The target is a collagen-like protein from Peribacillus, and the sequence used here may be just one domain of it.

Target sequence: MGKDKKCKDCGHSKCKCDHKKCKDCGHSKCKCESKQEQKAEQNVKVIVNVPTQGPQRAQGPQGPQGPQGAQGPQGPQGAQGPQGPQGPQGLQGAQGPGVPPAFGSLYSSDDGKLAQEEVPINFDFPGPVLNVVANPATDSVIILNGGVYEISADVLISTFEGVVQYDIRSNNVIIPGSRFTIFGNDIFNIIITTGKTVQVPLNLGDSITVVPSFVSGSVFYFSASLTVNRIGP

The binder is a nanobody (VHH) of 116 residues, starting from: EVQLVESGGGQVETGGSLRLSCQASGSISSIKLLAWFRQRPGKEREFVATILRADSTTTYGSSVKGRFTISRDNAKSTVYLQMNSLKPEDTAVYYCYAFLGLTQSWGQGTQVTVSS

Computed backbone of the complex, before any changes:
Amino acid sequence: MGKDKKCKDCGHSKCKCDHKKCKDCGHSKCKCESKQEQKAEQNVKVIVNVPTQGPQRAQGPQGPQGPQGAQGPQGPQGAQGPQGPQGPQGLQGAQGPGVPPAFGSLYSSDDGKLAQEEVPINFDFPGPVLNVVANPATDSVIILNGGVYEISADVLISTFEGVVQYDIRSNNVIIPGSRFTIFGNDIFNIIITTGKTVQVPLNLGDSITVVPSFVSGSVFYFSASLTVNRIGP
Amino acid sequence: EVQLVESGGGQVETGGSLRLSCQASGSISSIKLLAWFRQRPGKEREFVATILRADSTTTYGSSVKGRFTISRDNAKSTVYLQMNSLKPEDTAVYYCYAFLGLTQSWGQGTQVTVSS
């Protein structure tokens, strides 16, 4: 089918009932749209917290011992060859104290869910956790150790005519740099996975969520994930 | 793979009602949402209504909200569009749509004509 306009009725969507376009037809309405608009890199604010200890290192193995010397032909036994020098000791650097690990994640099933303004993404399952609480019942990750965390949120969005703007929040306050926006085009179904990664200092008890601060039209999300990973004190 | 077959189109007078049906077949357990779209004469295709498979949440385009209702019958693998208070500007080819995650399917369309 077609119709018209590529990008047409679905001009960004469209087209079947009109194979030839007066223009389109093959084209697919949907074809163009399959080119997802890959979300431009959202702003990532760099906050560097350098640990007081430097990185550690690897060490090399000790070298092998040299072979024994050959024995003489007859008469007195030949002297044993000198033992080969001991290989250099590998570098077995002691690594400085590391940051105690903390991590956790939440993810949703691949069933679709409606995006609703100011309602956090609904997660269905926790992933592996250490020193955080990942709670699908409250759609949040609760921080148990203060420190600098890397936080990633990713979501598959489907929308035809809607707009949604998500951000990552700590205690319902937007984390700077965490916002990402998806626009529909009223022509074809936009289907795109997008998200943001930020690094931010967090405190004991902070509650991490992913929330749409703006929703217009019909916007659905699938396969959402939220991960936190402590990367420094 | 999912096939979608619409029915129920036809001609009706302004103020009248019609119910469209869309029967899905094939790999229907993979469907994540179902929708109706329409293409009015000389216009781009536009969104009409959506229903999520998982919990039957519905949404509507602004031009039809309050007049149209999308619903489904899981036992019959059918989605419906109840169209009430029809206006001449609702004249269009109506398409059923299914999103399956990796793919999508469209029906062939059914004509609705609203006369004065």
């Amino acid at each position: 089918m077609g119709k018209d306009k590529k990008c047409k009725d679905c001009g960004h969507s469209k087209c079947k009932c009109d194979h030839k376009k007066c223009k389109d037809c093959g084209h697919s309405k949907c074809k163009c749209e399959s080119k997802q608009e890959q979300k431009a890199e959202q702003n990532v604010k760099v906050i560097v917290n350098v640990p007081t200890q430097g990185p550690q290192r690897a060490q090399g193995p000790q070298g092998p011992q040299g072979p024994q010397g050959a024995q003489g032909p007859q008469g007195p036994q030949g002297a044993q060859g000198p033992q080969g020098p001991q290989g250099p000791q590998g570098l077995q650097g002691a690594q400085g104290p590391g940051v105690p690990p903390a991590f956790g994640s939440l993810y949703s099933s691949d069933d679709g869910k409606l995006a609703q303004e100011e309602v956090p993404i609904n997660f269905d399952f926790p992933g592996p956790v250490l020193n955080v609480v990942a709670n699908p019942a409250t759609d949040s990750v609760i921080i148990l150790n203060g420190g600098v965390y890397e936080i990633s949120a990713d979501v598959l969005i489907s929308t035809f005519e809607g707009v949604v703007q998500y951000d990552i929040r700590s205690n319902n306050v937007i984390i700077p740099g965490s916002r990402f926006t998806i626009f529909g085009n009223d022509i074809f179904n936009i289907i795109i996975t997008t998200g943001k990664t930020v690094q931010v200092p967090l405190n004991l008890g902070d509650s991490i969520t992913v929330v749409p601060s703006f929703v217009s039209g019909s916007v659905f999300y699938f396969s959402a994930s939220l991960t936190v990973n402590r990367i420094g004190p | 793979e999912v096939q979608l077959v619409e029915s129920g189109g036809g001609q009706v007078e302004t103020g009248g009602s019609l119910r469209l049906s869309c029967q899905a077949s094939g790999s229907i357990s993979s469907i994540k949402l179902l929708a109706w779209f329409r293409q009015r004469p000389g216009k781009e295709r536009e969104f009409v209504a959506t229903i999520l498979r998982a919990d039957s949440t519905t949404t509507y385009g602004s031009s039809v909200k309050g007049r149209f209702t999308i619903s489904r019958d899981n036992a019959k693998s059918t989605v419906y569009l109840q169209m009430n208070s029809l206006k001449p500007e609702d004249t269009a080819v109506y398409y059923c749509y299914a999103f399956l995650g990796l793919t999508q399917s469209w029906g062939q369309g059914t004509q609705v004509t609203v006369s004065s």

The site spans strands and loops of the target. The strands supply hydrophobic Ile191, Phe220 and Phe222 along with Ser218, while the loops add Leu114, Phe160, Asn189 and the acidic Asp110 and Asp111. Numbering runs sequentially along each chain, without an antibody scheme.

Every gain or loss of binding described here is a computed judgment, and the structures are likewise modelled rather than measured. A script chooses the mutations, and each candidate is built on and compared with the best design so far, called the reference.

Q: Binder Phe99, in CDR3, rests against target Ile191 and Phe222, while its neighbour Leu100 has no consistent contact. What does Phe99Leu/Leu100Ala do?

A: Computed binding goes down, and the starting design remains the reference. The candidate cannot be placed reliably on the target, so its contacts are unknown. Leucine may cover the hydrophobic patch less well than a ring, though the two mutations are not separated.

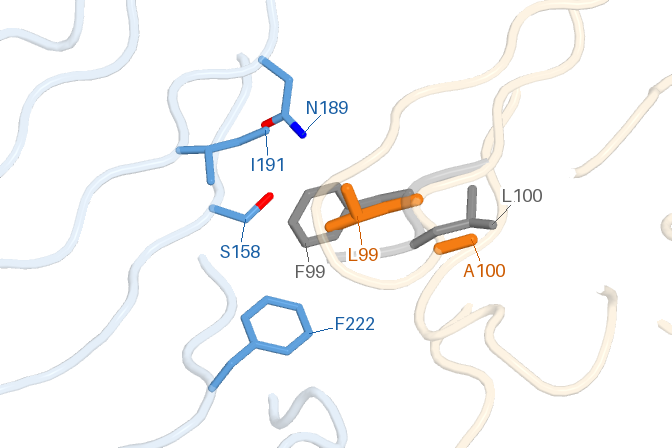
Phe99Leu/Leu100Ala overlaid on the reference pose, with old side chains in gray, new ones in orange, and target Ser158, Asn189, Ile191 and Phe222 in blue. These views use one predicted model apiece and draw its polar contacts as dashes; only those that persist from model to model count as bonds in the text.

Q: In the binder's CDR2, Thr57 touches target Leu114, and in its CDR3, Gln104 grazes target Asn189 and Ile191. How does Thr57Ile/Gln104Met fare?

A: The pair is predicted to be deleterious and is dropped. No dependable binding mode emerges. Both mutations add hydrophobic character beside hydrophobic target residues, which suggests that greasiness alone is not enough.

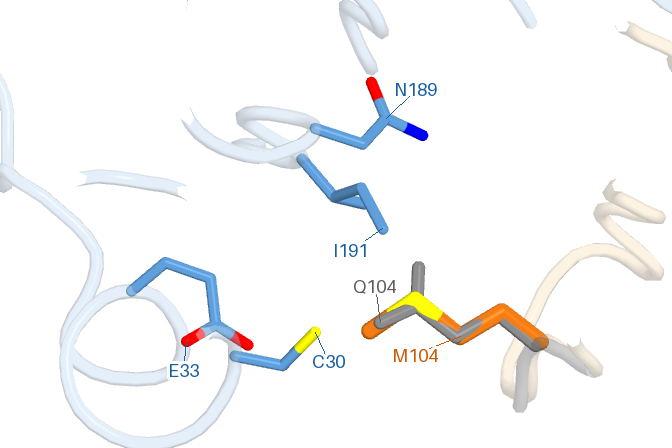
Gln104Met overlaid on the reference pose, near target Asn189 and Ile191.

Q: Binder Ala54, in CDR2, sits against target Asp111. What happens with Ala54Gly/Phe99Val, which also replaces the ring facing target Ile191 and Phe222?

A: This candidate is predicted to bind more weakly, so the reference stands. Its position on the target is uncertain. Valine probably lacks the reach of phenylalanine, and glycine removes a contacting methyl group while possibly loosening the loop.

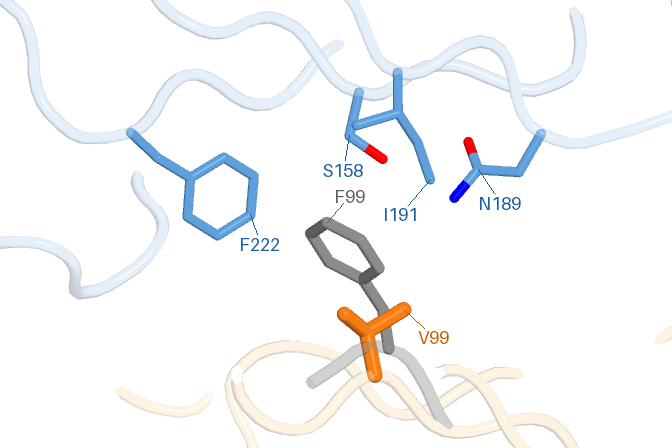
Phe99Val overlaid on the reference pose, with target Ser158, Asn189, Ile191 and Phe222.

Q: Leu33 in the binder's CDR1 leans on target Phe220, and Tyr97 in its CDR3 hydrogen-bonds to target Asn189. What is the effect of Leu33Tyr/Tyr97Phe?

A: Computed binding goes down, and neither mutation is kept. The model gives no trustworthy arrangement to inspect. Phenylalanine lacks tyrosine's hydrogen-bonding hydroxyl, a plausible cost, but a bulky ring at position 33 could also be responsible.

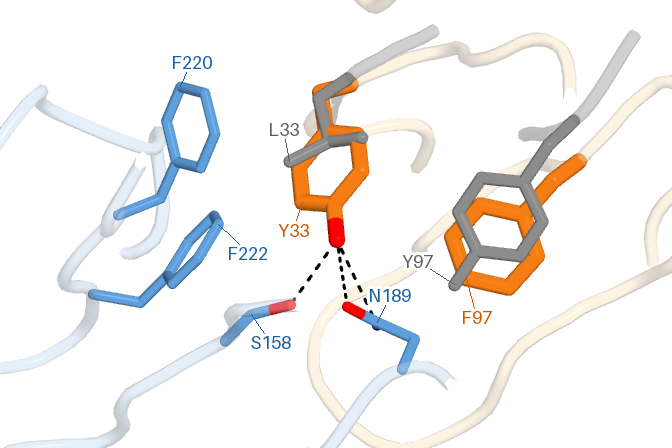
Leu33Tyr/Tyr97Phe beside target Ser158, Asn189, Phe220 and Phe222.

Q: Binder Lys32, in CDR1, forms a salt bridge with target Asp110, hydrogen-bonds to its backbone and lies against target Phe222. What about Lys32Tyr/Ala54Gly, which also changes the alanine beside target Asp111?

A: It is predicted to be deleterious and is set aside. The new contacts cannot be read with confidence. Tyrosine has no positive charge to offer aspartate, which may matter, although the glycine could share the blame.

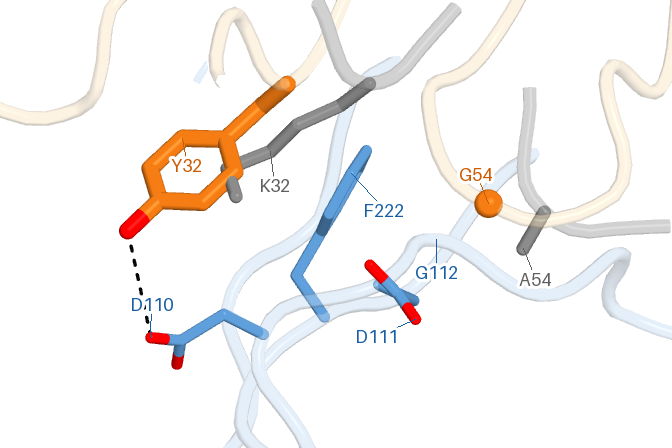
Lys32Tyr/Ala54Gly with target Asp110, Asp111, Gly112 and Phe222.

Q: Binder Leu34, in CDR1, makes no lasting target contact, and binder Gln104 only brushes target Asn189 and Ile191. Where does Leu34Tyr/Gln104Glu lead?

A: Computed binding goes up, and this candidate becomes the reference. Tyr34 has no regular partner either, Glu104 just grazes target Ile191, and the nanobody shifts on the site. These contacts do not explain the gain, which might come from an indirect effect on how the loops sit.

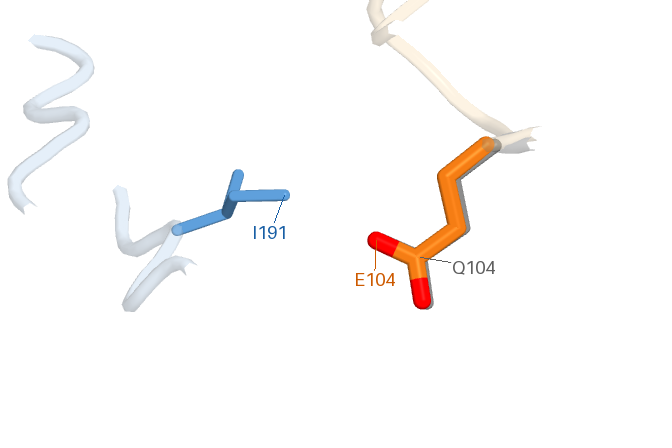
Gln104Glu near target Ile191, with the earlier binder overlaid on the candidate's pose.

Q: Binder Tyr97 now touches target Phe160 as well as bonding to Asn189, and binder Phe99 still meets target Ile191 and Phe222. How does Tyr97Trp/Phe99Tyr compare?

A: It is predicted to bind far more weakly and is discarded. No clear placement is found. Both positions stay aromatic but grow, so the loss may reflect crowding, the missing hydroxyl at 97, or a new hydroxyl at 99 facing a hydrophobic surface.

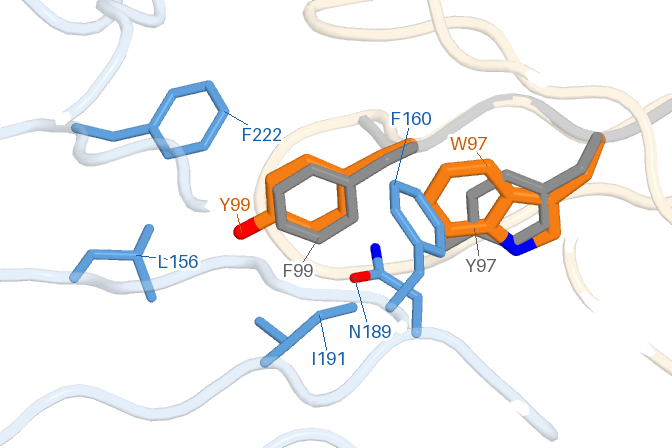
Tyr97Trp/Phe99Tyr overlaid on the reference pose, with target Leu156, Phe160, Asn189, Ile191 and Phe222.

Q: In the binder's CDR2, Thr50 lies against target Phe160 and Phe220, and Ala54 against target Asp111. What comes of Thr50Phe/Ala54Arg?

A: Computed binding goes down sharply, leaving the reference unchanged. The modelled complex is too uncertain to interpret. Arginine could in principle pair with the aspartate, but a phenyl ring may not fit where threonine already meets two target rings.

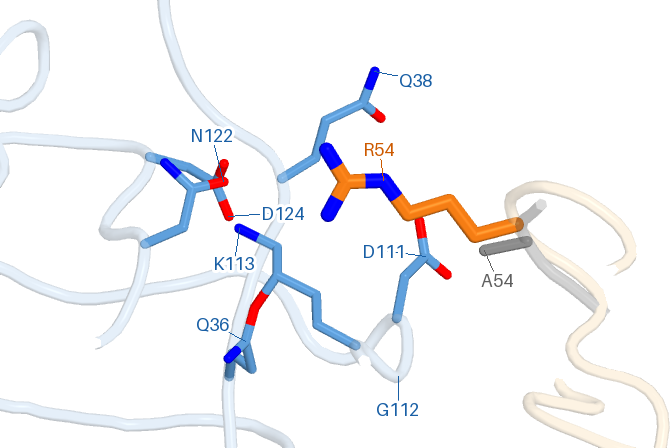
Ala54Arg with target residues including Asp111, Gly112 and Lys113.

Q: Binder Ser30, in CDR1, has no stable contact, while binder Thr57 meets target Leu114. What does Ser30Pro/Thr57His bring?

A: The combination is predicted to be deleterious and is not carried forward. Pro30 gains no steady partner. His57 keeps target Leu114 and reaches target Phe220, but binder Thr59 loses its own contact with that ring. The histidine may merely trade one contact for another, or proline may strain CDR1.

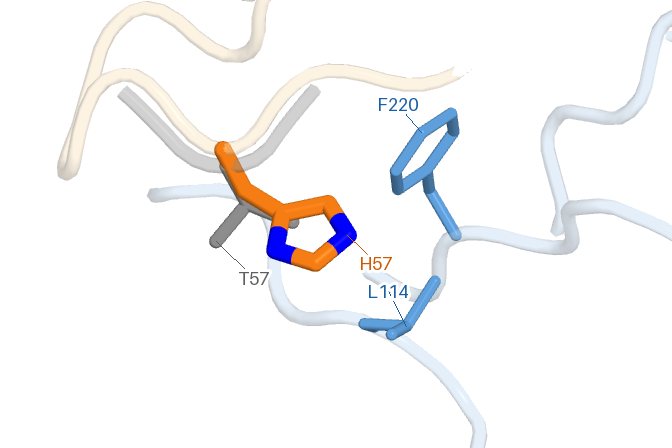
Thr57His beside target Leu114 and Phe220.

Q: Binder Leu33 contacts target Phe220, and binder Ala54 contacts target Asp111. How does the model respond to Leu33Ala/Ala54Asp?

A: The candidate is predicted to bind much more weakly, and the reference holds. It settles into no reliable orientation. Likely costs are the lost hydrophobic bulk at 33 and a negative charge placed next to an acidic target loop.

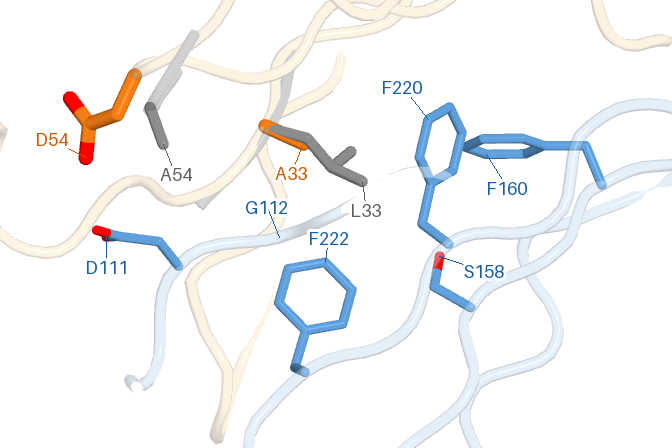
Leu33Ala/Ala54Asp overlaid on the reference pose, with target residues including Asp111, Phe160, Phe220 and Phe222.

Q: Leu52 in the binder's CDR2 touches target Gly112, Lys113 and Phe220, while binder Tyr97 engages target Phe160 and Asn189. What follows from Leu52Ser/Tyr97Arg?

A: The pair is predicted to be strongly deleterious and is rejected. Its interface cannot be resolved. Serine would give up most of leucine's nonpolar surface, and arginine would put a flexible, charged chain where a ring meets a ring.

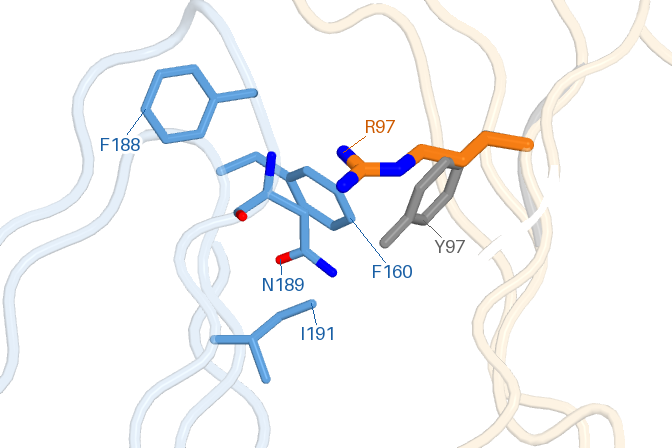
Tyr97Arg overlaid on the reference pose, with target Phe160, Phe188, Asn189 and Ile191.

Q: Binder Thr58, in CDR2, has no persistent contact, and binder Glu104 skims target Ile191. What happens with Thr58Ser/Glu104Gln, which returns position 104 to its starting residue?

A: Computed binding goes up by a large margin. The new reference differs from the start by Leu34Tyr/Thr58Ser. Ser58 has no regular partner, and Gln104 lightly touches target Asn189 and Ile191. Elsewhere, binder framework residue Arg45 gains a hydrogen bond to the backbone of target Ile187, while binder Thr59 loses target Phe220. A subtle reseating may underlie the gain, but neither mutation can be credited alone.

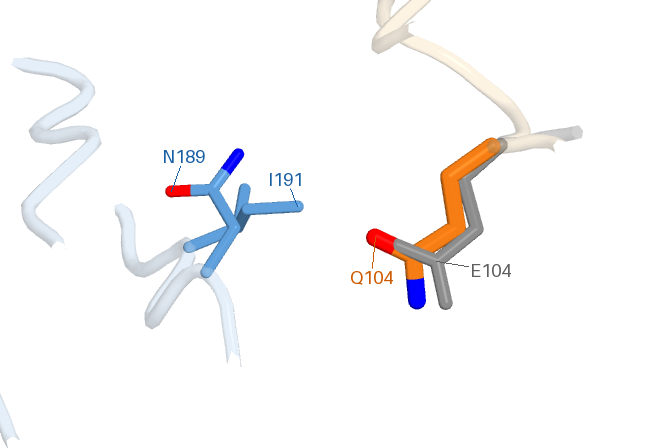
Glu104Gln next to target Asn189 and Ile191.

Q: Binder Thr57 still rests on target Leu114, and binder Phe99 now reaches target Leu156 along with Ile191 and Phe222. How does Thr57Ser/Phe99Leu turn out?

A: It is predicted to bind far more weakly, so both mutations are dropped. There is no credible geometry to examine. Each mutation trims a side chain facing hydrophobic target residues, probably leaving a looser fit.

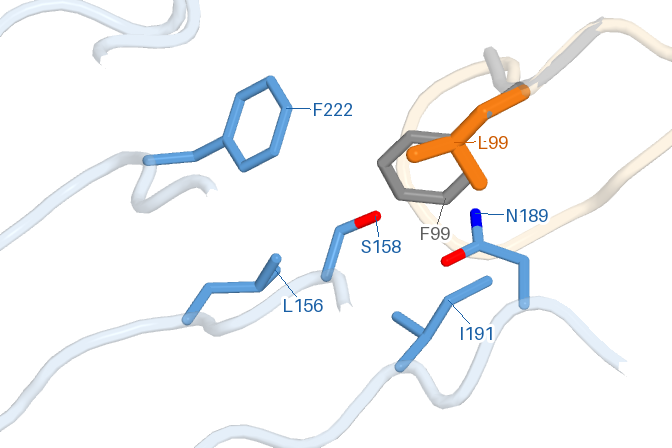
Phe99Leu overlaid on the reference pose, with target residues including Leu156, Ile191 and Phe222.

Q: With binder Thr57 against target Leu114 and binder Leu100 lacking a steady partner, what does Thr57Val/Leu100Ala do?

A: This candidate is predicted to bind more tightly and takes over as the reference. Val57 keeps the Leu114 contact, and Ala100 has no consistent one. Binder Arg45, Tyr97 and Gln104 gain packing against target Ile187, Phe160 and Ile191, respectively, while binder Glu44 loses Ile187. Valine has threonine's shape with a methyl in place of the hydroxyl, which plausibly suits a leucine neighbour. Ala100 may also help CDR3 settle.

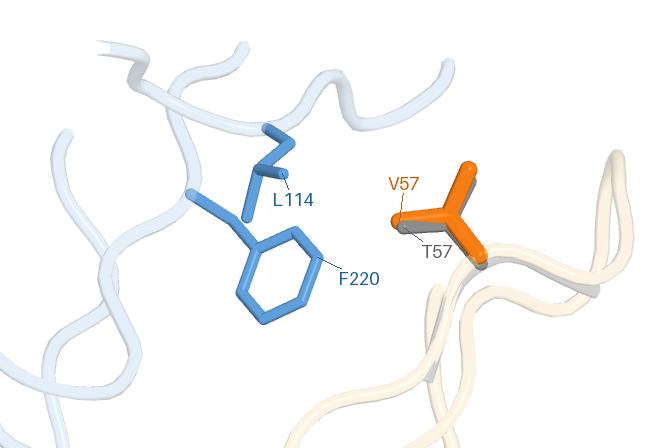
Thr57Val with target Leu114 and Phe220.

Q: Binder Ala54 adjoins target Asp111, and binder Phe99 spans target Leu156, Ile191 and Phe222. What is the verdict on Ala54Lys/Phe99Leu?

A: Computed binding goes down, and the reference is retained. Lys54 forms a salt bridge with Asp111, and binder Leu33 and Phe47 pick up target Phe220 and Asp186, respectively. Leu99, however, keeps only Ile191. The lost hydrophobic coverage seems to outweigh whatever the charge pair offers.

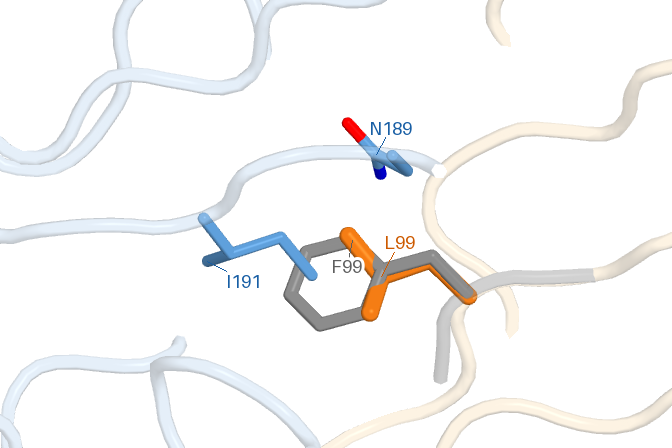
Phe99Leu near target Asn189 and Ile191, with the earlier binder overlaid on the candidate's pose.

Q: Binder Leu33 and Tyr97 both touch target Phe160 in the reference, and the tyrosine still bonds to target Asn189. How does Leu33Ile/Tyr97Trp perform?

A: It is predicted to be strongly deleterious and is not adopted. The binding mode is left undefined. Tryptophan cannot reproduce tyrosine's hydroxyl, and isoleucine branches closer to the backbone than leucine, so either could upset the fit around Phe160.

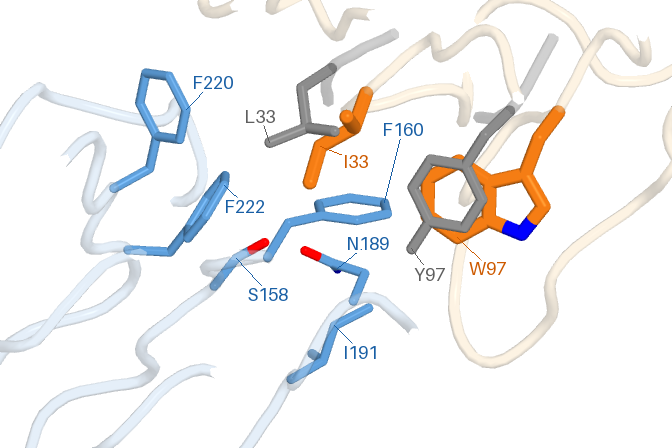
Leu33Ile/Tyr97Trp with target residues including Phe160, Asn189, Phe220 and Phe222.

The best design overall carries Leu34Tyr/Thr57Val/Thr58Ser/Leu100Ala. It is predicted to bind far more tightly than the start, and its interface is modelled with confidence.

Final sequence: EVQLVESGGGQVETGGSLRLSCQASGSISSIKLYAWFRQRPGKEREFVATILRADSVSTYGSSVKGRFTISRDNAKSTVYLQMNSLKPEDTAVYYCYAFAGLTQSWGQGTQVTVSS

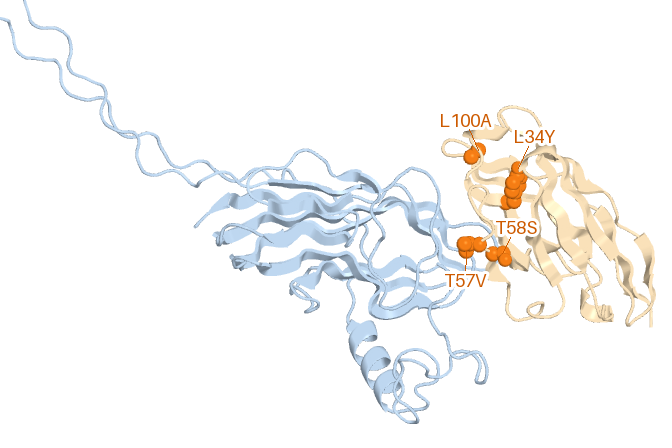
The whole final complex, with the target in pale blue, the binder in pale orange and side chains that differ from the start as orange spheres.

So what does this target want? The predictions favor a binder that covers its hydrophobic residues with side chains of closely matched size. In CDR3, that means phenylalanine at 99 over target Leu156, Ile191 and Phe222, and tyrosine at 97 to touch target Phe160 and hydrogen-bond to Asn189. In CDR1, it means leucine at 33, also against Phe160. Every candidate altering one of these positions loses computed binding, though always with a second mutation present.

Around that core, on thinner evidence, the favored binder keeps Lys32 bonded to the backbone of target Asp110, compact Thr50 and hydrophobic Leu52 against target Phe220, small Ala54 by target Asp111, and Val57 on target Leu114. Binder Thr59 hydrogen-bonds to target Ser218. The framework takes part too, although it is never mutated: binder Phe37 and Phe47 meet target Phe160, and binder Arg45 and Phe47 hydrogen-bond to the target backbone at Ile187 and Asp186, respectively.

The predictions argue against shrinking or enlarging the CDR3 aromatics, and against counting on a new salt bridge to repay lost packing. More tentatively, they disfavor bulk at 50, a small polar residue at 52 and negative charge at 54. The computed gains come from candidates that leave the core residues intact and change positions with little direct contact or swap in a side chain of similar shape.